# Substitutions in a minibinder against a bacterial cupin protein

The target is a bacterial cupin domain-containing protein, and the sequence used may represent a single domain of it. Its binding site consists of strand and loop residues, with a small contribution from a helix. Every structure and outcome described here comes from computational prediction, not from measurement.

Target sequence: MSFTTLASLPAKEIFGGAVRGHYAHLERLTIGEVALQPNTTIPLHQHPHEQVTYVVEGRFQFTIGTETTVLGPGMAALIPGGVMHGGTTLTACRVIDLFSPVREDYR

Starting binder sequence: MEVYRSDAISEKQFKEMEKYYDKAMAAQDRFLDLQAARPKSTPKDINKALAELEKEFGKFYDHLVKAANKYPKGDPRRKVYENVLDVLNL

Predicted structure:
Amino acid sequence: MSFTTLASLPAKEIFGGAVRGHYAHLERLTIGEVALQPNTTIPLHQHPHEQVTYVVEGRFQFTIGTETTVLGPGMAALIPGGVMHGGTTLTACRVIDLFSPVREDYR
Amino acid sequence: MEVYRSDAISEKQFKEMEKYYDKAMAAQDRFLDLQAARPKSTPKDINKALAELEKEFGKFYDHLVKAANKYPKGDPRRKVYENVLDVLNL
Repeated sequence: MSFTTLASLPAKEIFGGAVRGHYAHLERLTIGEVALQPNTTIPLHQHPHEQVTYVVEGRFQFTIGTETTVLGPGMAALIPGGVMHGGTTLTACRVIDLFSPVREDYR
Repeated sequence: MEVYRSDAISEKQFKEMEKYYDKAMAAQDRFLDLQAARPKSTPKDINKALAELEKEFGKFYDHLVKAANKYPKGDPRRKVYENVLDVLNL
């Protein structure tokens, strides 16, 4: 299937429901549309996948390595593989996550 | 961590997972405190704290994977650990 509406795909509920994602996969890429509740702290973590987190809506205080900034609409976190990242939502947020390689653990 | 408490695993298992989580979060707090204390804190101190956080995160992650793998896919006990791993894979 070449076209999809991400929000119509099955939801993945994470962090007790504070994070809700809808994911679609190609061979080497995963895209997700993710809703996060306000004041949600995602512990710093790392994985081998490269990641982009693009903020569609909200303010998301985000740490990558030793850098921290507040991301607003139109801003992106560019996260190399193996780099610690995470953050705290200052408002409700909606973001687009991209991963490479594909997140087999999300299929 | 309390949001992941479940009757599916024993109190001993939950407390063991919580011990790993607490150590990783303590390392995170030290790192973030040093990061916020710039320029009084040095890049060397910050990088050392980040390395310590990476180590404690690795121990926590490995514990979760090992604990989950004791059970087959679909087992409620495995799911408890997988739900925590989902956060660490964001």

The starting binder has three helices. Helix 1 lies along target P43, L44 and T66, helix 2 covers target M84 and its neighbors, and the end of helix 3 meets target K12, I14 and F15. Each candidate is built from and compared with the template, the best design up to that point. Substitutions always refer to the binder.

## E54W

E54W pushes predicted binding sharply downward. In the template, E54 on helix 2 rests against target M84. With tryptophan the complex has no reliable modelled arrangement, so new contacts cannot be described. The bulky indole may not fit here, or the charge may matter. The substitution is discarded.

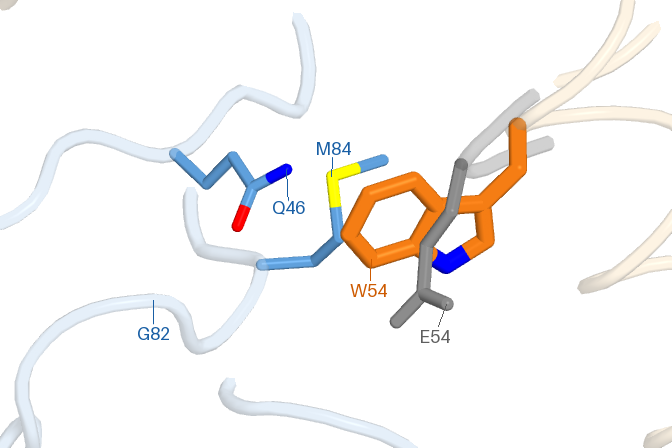
E54W is shown near target Q46, G82 and M84, with the old side chain in gray, the new one in orange and target residues in blue. Each close-up shows one of several predicted models, with close polar atoms joined by dashes; the text counts only contacts that most of the models share.

## F57L

F57L is predicted to be unfavorable against this target. F57 on helix 2 spans target H45, Q46 and M84, whereas leucine reaches only target L44. Binder L50 and L53 also lose M84, although some contacts form elsewhere. The broad aromatic ring probably seats helix 2 better than the smaller side chain does, and the template keeps it.

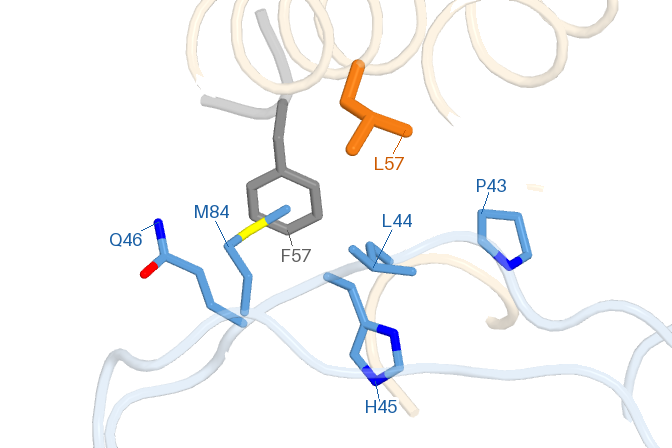
F57L is shown with target P43, L44, H45, Q46 and M84.

## D86N+L88Q

In summary, D86N+L88Q is a large predicted setback. On helix 3 of the template, D86 forms a salt bridge with target K12 and contacts target I14, while L88 only grazes target H45 and Q46. The candidate yields no dependable bound structure. Losing the charge pair is a plausible cause, but so is making a hydrophobic position polar. Neither change is retained.

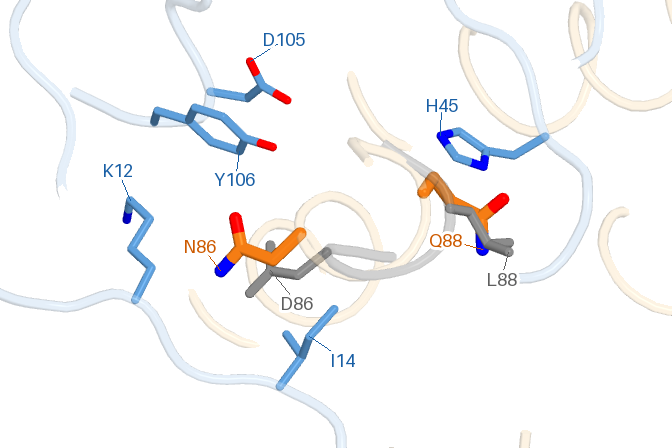
D86N+L88Q is shown with target K12, I14, H45, D105 and Y106.

## V87I

The computed verdict on V87I is that it is inconsequential. V87 on helix 3 touches target I14, F15 and P43, and isoleucine keeps the last two. This nonpolar patch appears to accept an extra carbon without rewarding it, so valine stays.

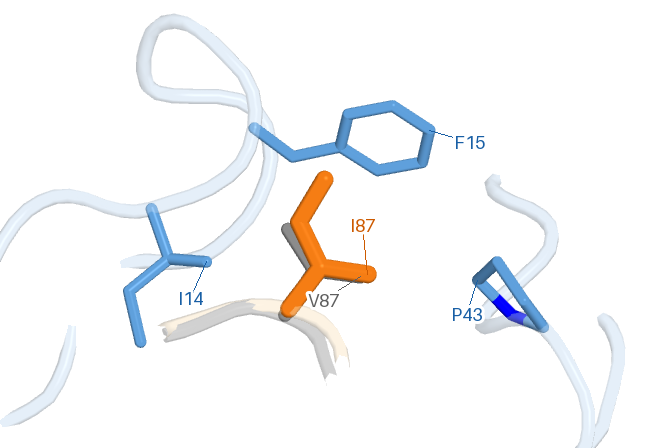
V87I is shown with target I14, F15 and P43.

## F31H

F31H raises predicted binding by a large margin. F31 on helix 1 lies against target L44 and T66. Histidine keeps the T66 contact and hydrogen bonds to the backbone of target G65. Binder Q35 shifts its backbone hydrogen bond from target T66 to G65, and binder L50 now touches G65 too.

Glycine leaves its backbone accessible, and an imidazole can engage it while still offering a flat ring for packing. That combination likely explains the gain. This candidate becomes the template.

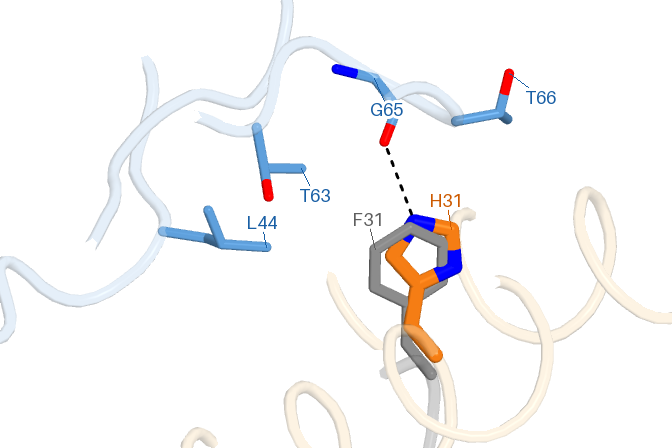
F31H is shown with target L44, T63, G65 and T66.

## Y4W+N89Q

Y4W+N89Q is favorable in the prediction. Position 4, in the binder's N-terminal loop, contacts target F15 with either ring. Position 89 on helix 3 likewise keeps its backbone hydrogen bonds to target R103 and Y106. Elsewhere, binder R38 gains a salt bridge with target E67, and binder L88 reaches target P43. The larger indole may cover F15 better, but neither substitution is isolated. Both enter the template.

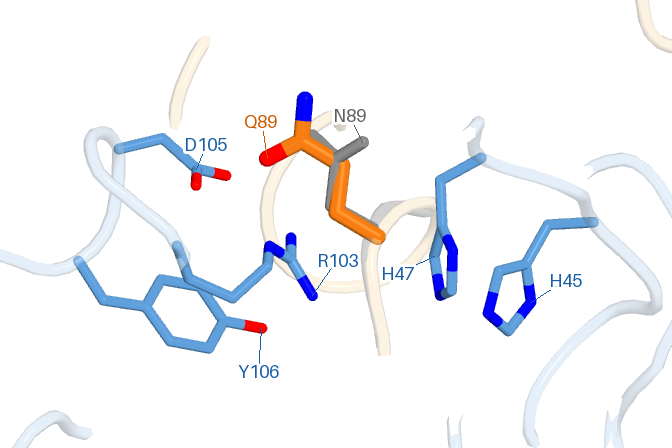
N89Q is shown with target H45, H47, R103, D105 and Y106.

## N83D+Q89N

N83D+Q89N amounts to a neutral change in predicted binding. Position 83 on helix 3 has no persistent target contact as either residue. Restoring N89 keeps the backbone hydrogen bond to target R103 but drops the one to Y106. The result hints that glutamine is dispensable, although N83D could mask an effect. The template is unchanged.

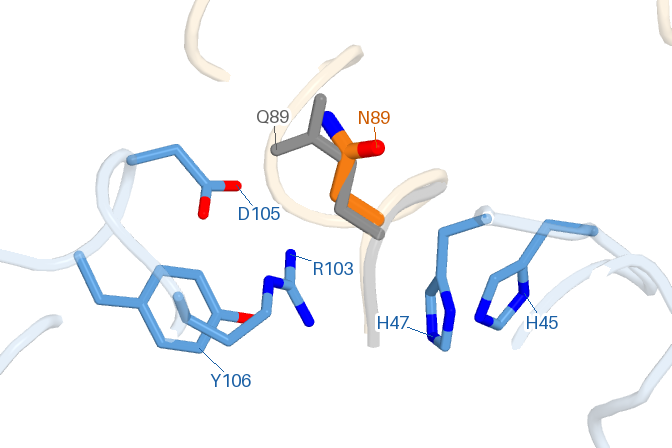
Q89N is shown with target H45, H47, R103, D105 and Y106.

## A24Y

The A24Y variant is predicted to be beneficial. A24 on helix 1 makes no lasting contact with the target. Tyrosine reaches target P43 and L44 and hydrogen bonds to the L44 backbone. A ring with a polar tip suits this mix of nonpolar side chains and accessible backbone, and it apparently outweighs losses elsewhere, including the salt bridge from binder R38 to target E67. Y24 joins the template.

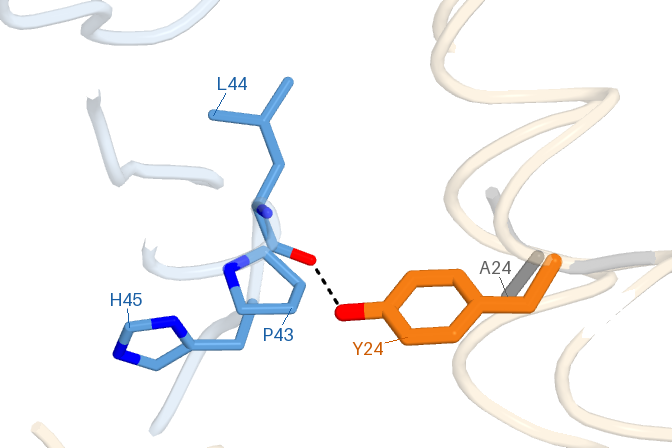
A24Y is shown with target P43, L44 and H45.

## H31F+L90N

H31F+L90N drives predicted binding far downward. Restoring F31 recovers contact with target L44, but binder positions 31 and 35 both lose their hydrogen bonds to target G65. At the binder's C-terminus, L90 nestles among target I14, V19 and I42, with its backbone bonded to target H45, H47, Q51 and H85. Asparagine gives up those hydrophobic contacts and the H47 bond, and adds a hydrogen bond to target Y106.

Both changes plausibly hurt, but reversing the earlier gain at position 31 could account for much of the drop. The pair is discarded.

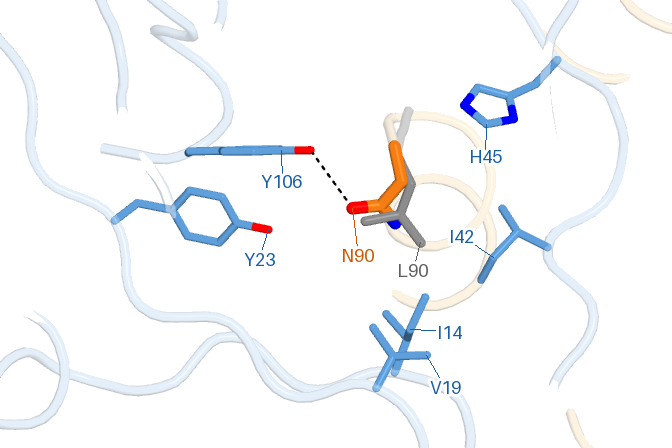
L90N is shown with target I14, V19, Y23, I42, H45 and Y106.

## Q89E

Q89E has essentially no predicted effect on binding. Glutamate keeps the backbone hydrogen bond to target R103 and adds one to Y106, but it places a negative charge near target D105. These effects may cancel, or the side chain may matter little at a position that binds through its backbone. Q89 remains.

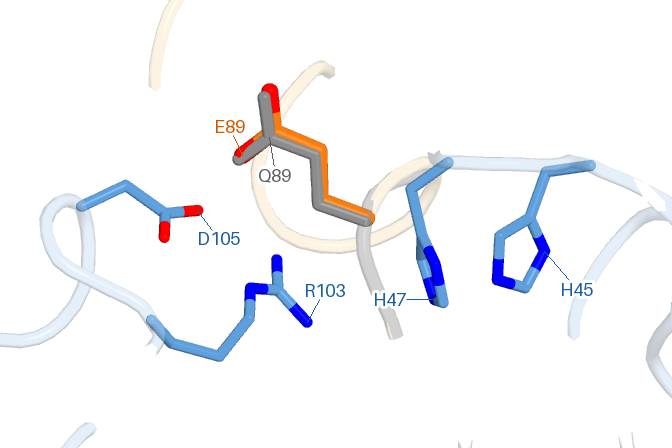
Q89E is shown with target H45, H47, R103 and D105.

## N47Y

Overall, N47Y is a neutral change in the model. N47 on helix 2 only brushes target T66, and tyrosine makes fuller contact with it. Several binder residues already surround this threonine, which may leave little to gain. The substitution is not adopted.

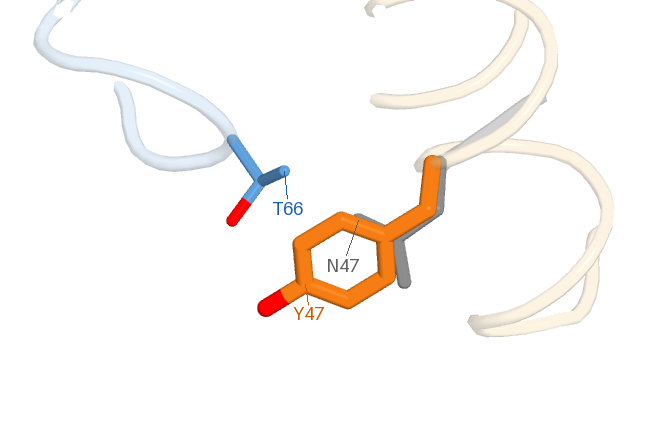
N47Y is shown with target T66.

## F57N+V87L

The predicted verdict on F57N+V87L is detrimental. N57 retains target M84 but loses H45 and Q46. L87 extends from target F15 to I14, I42 and P43, while binder L90 loses its backbone bond to target Q51. As with F57L, removing the ring accompanies a decline, though crowding by L87 could also contribute. Neither is kept.

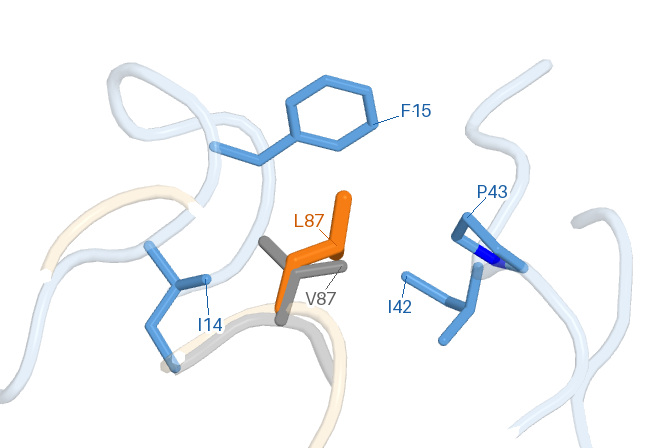
V87L is shown with target I14, F15, I42 and P43.

## Q35L+L88P

Q35L+L88P moves predicted binding downward. Q35 on helix 1 hydrogen bonds to target T68 and the G65 backbone, whereas leucine can only rest against target T66. L88 contacts target H45, but proline merely skims that loop and may distort the end of helix 3. Binder L90 also loses target V19. Either substitution could be responsible, and the template stands.

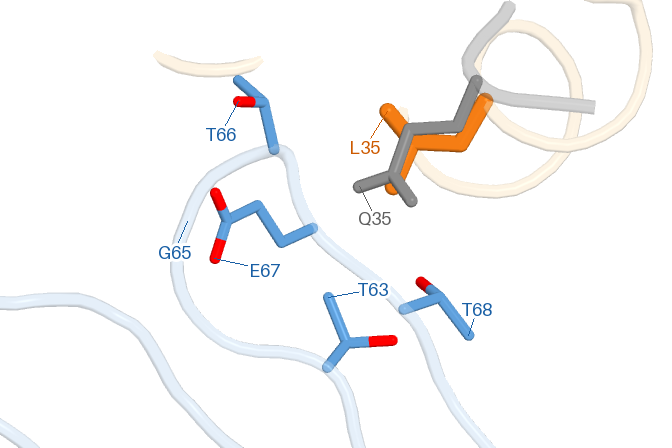
Q35L is shown with target T63, G65, T66, E67 and T68.

## Q35K

For this target, Q35K is predicted to be unfavorable. Lysine still hydrogen bonds to target T68, but its backbone partner is target T66 instead of G65. Binder H31 loses both G65 and T66, and binder R38 loses its bond to the T66 backbone. Glutamine's length and amide group seem to support a network that a longer, charged donor cannot. Q35 stays.

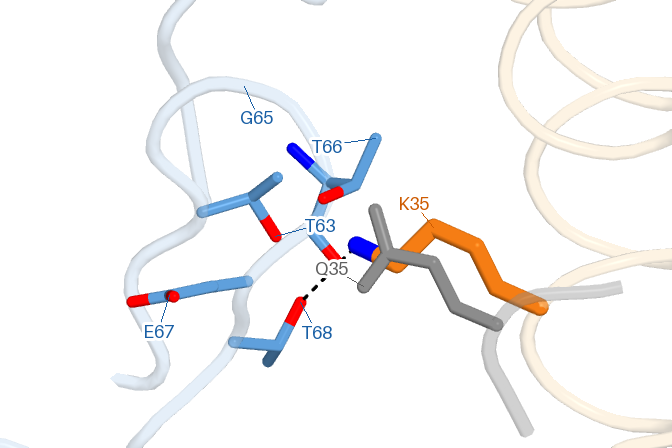
Q35K is shown with target T63, G65, T66, E67 and T68.

## L32A

On balance, L32A is a predicted setback. L32 on helix 1 touches target L44, while alanine has no stable target contact. Binder Q28 shifts its packing from target L44 to P43, and binder Q35 loses its bond to target G65. Bulk here may help to position the neighboring side chains. Leucine is retained.

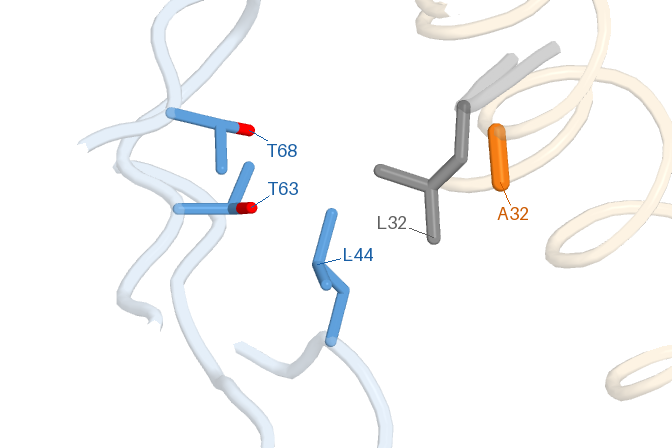
L32A is shown with target L44, T63 and T68.

## Q35H+V87M

The Q35H+V87M variant is computed to be strongly detrimental. H35 bonds to the backbone of target T66 but loses target G65 and T68, and binder H31 again loses G65 and T66. M87 keeps target F15 and adds P43. The resemblance to Q35K points toward position 35, but methionine may share the blame. Both are rejected.

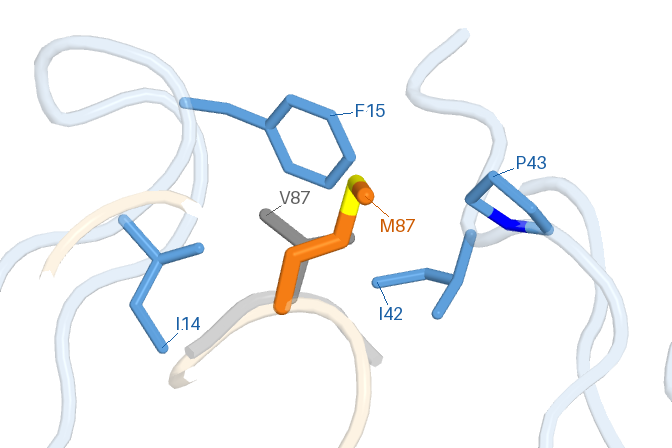
V87M is shown with target I14, F15, I42 and P43.

## L32M

L32M leaves predicted binding about where it was. Methionine makes only marginal contact with target L44, T63 and T68, so leucine's firmer contact with L44 appears dispensable. Together with L32A, this suggests that nonpolar bulk matters more here than any particular contact. The template is unchanged.

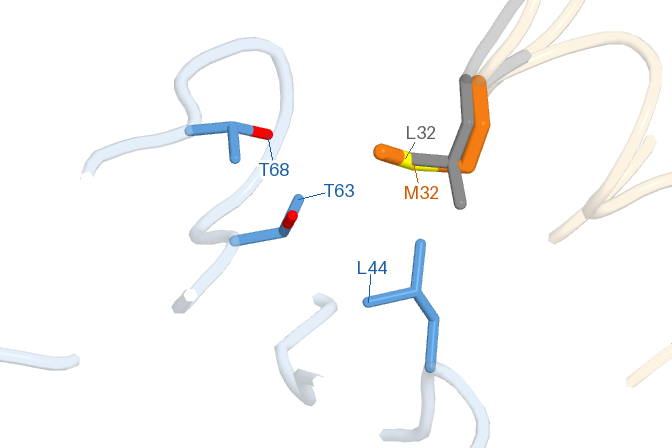
L32M is shown with target L44, T63 and T68.

## Final design

The best design carries Y4W+A24Y+F31H+N89Q. Its predicted binding is far better than that of the starting binder, and its interface is modelled with confidence.

Final binder sequence: MEVWRSDAISEKQFKEMEKYYDKYMAAQDRHLDLQAARPKSTPKDINKALAELEKEFGKFYDHLVKAANKYPKGDPRRKVYENVLDVLQL

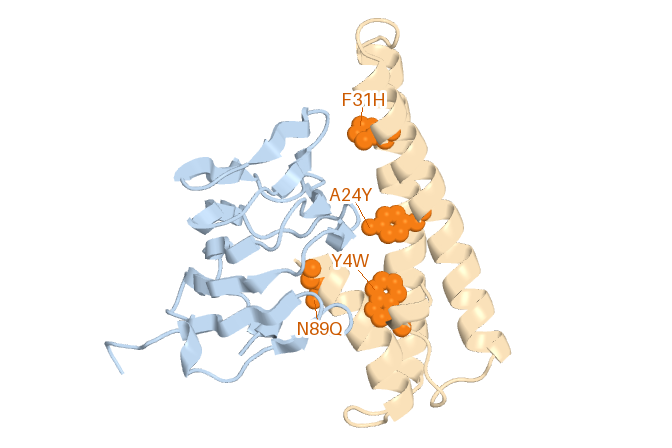
The final complex is shown with the target in pale blue, the binder in pale orange and the side chains that differ from the start as orange spheres.

## What the target wants from a binder

On helix 1, the predictions favor side chains that both pack and hydrogen bond to target backbone. H31 and Q35 serve target G65, T66 and T68, while Y24 serves target P43 and L44. Binder position 32 does best with a sizeable nonpolar residue, either leucine or methionine. On helix 2, the aromatic F57 is preferred over target H45, Q46 and M84.

At the binder's C-terminal end, the predictions support keeping acidic D86 beside target K12, hydrophobic L88 by target H45, and L90 among target I14, V19 and I42. These three are changed only in pairs of substitutions, so their individual importance is less certain. Target F15 is met by an aromatic residue at binder position 4 and by valine or isoleucine at 87. Binder positions 47 and 89, and possibly 83, appear tolerant.

The predictions disfavor tryptophan at binder position 54, shrinking 32 or 57, and changes that break the hydrogen bonds to target G65. Added contacts alone do not ensure a gain, and the clearest predicted benefits come from polar rings placed beside accessible target backbone.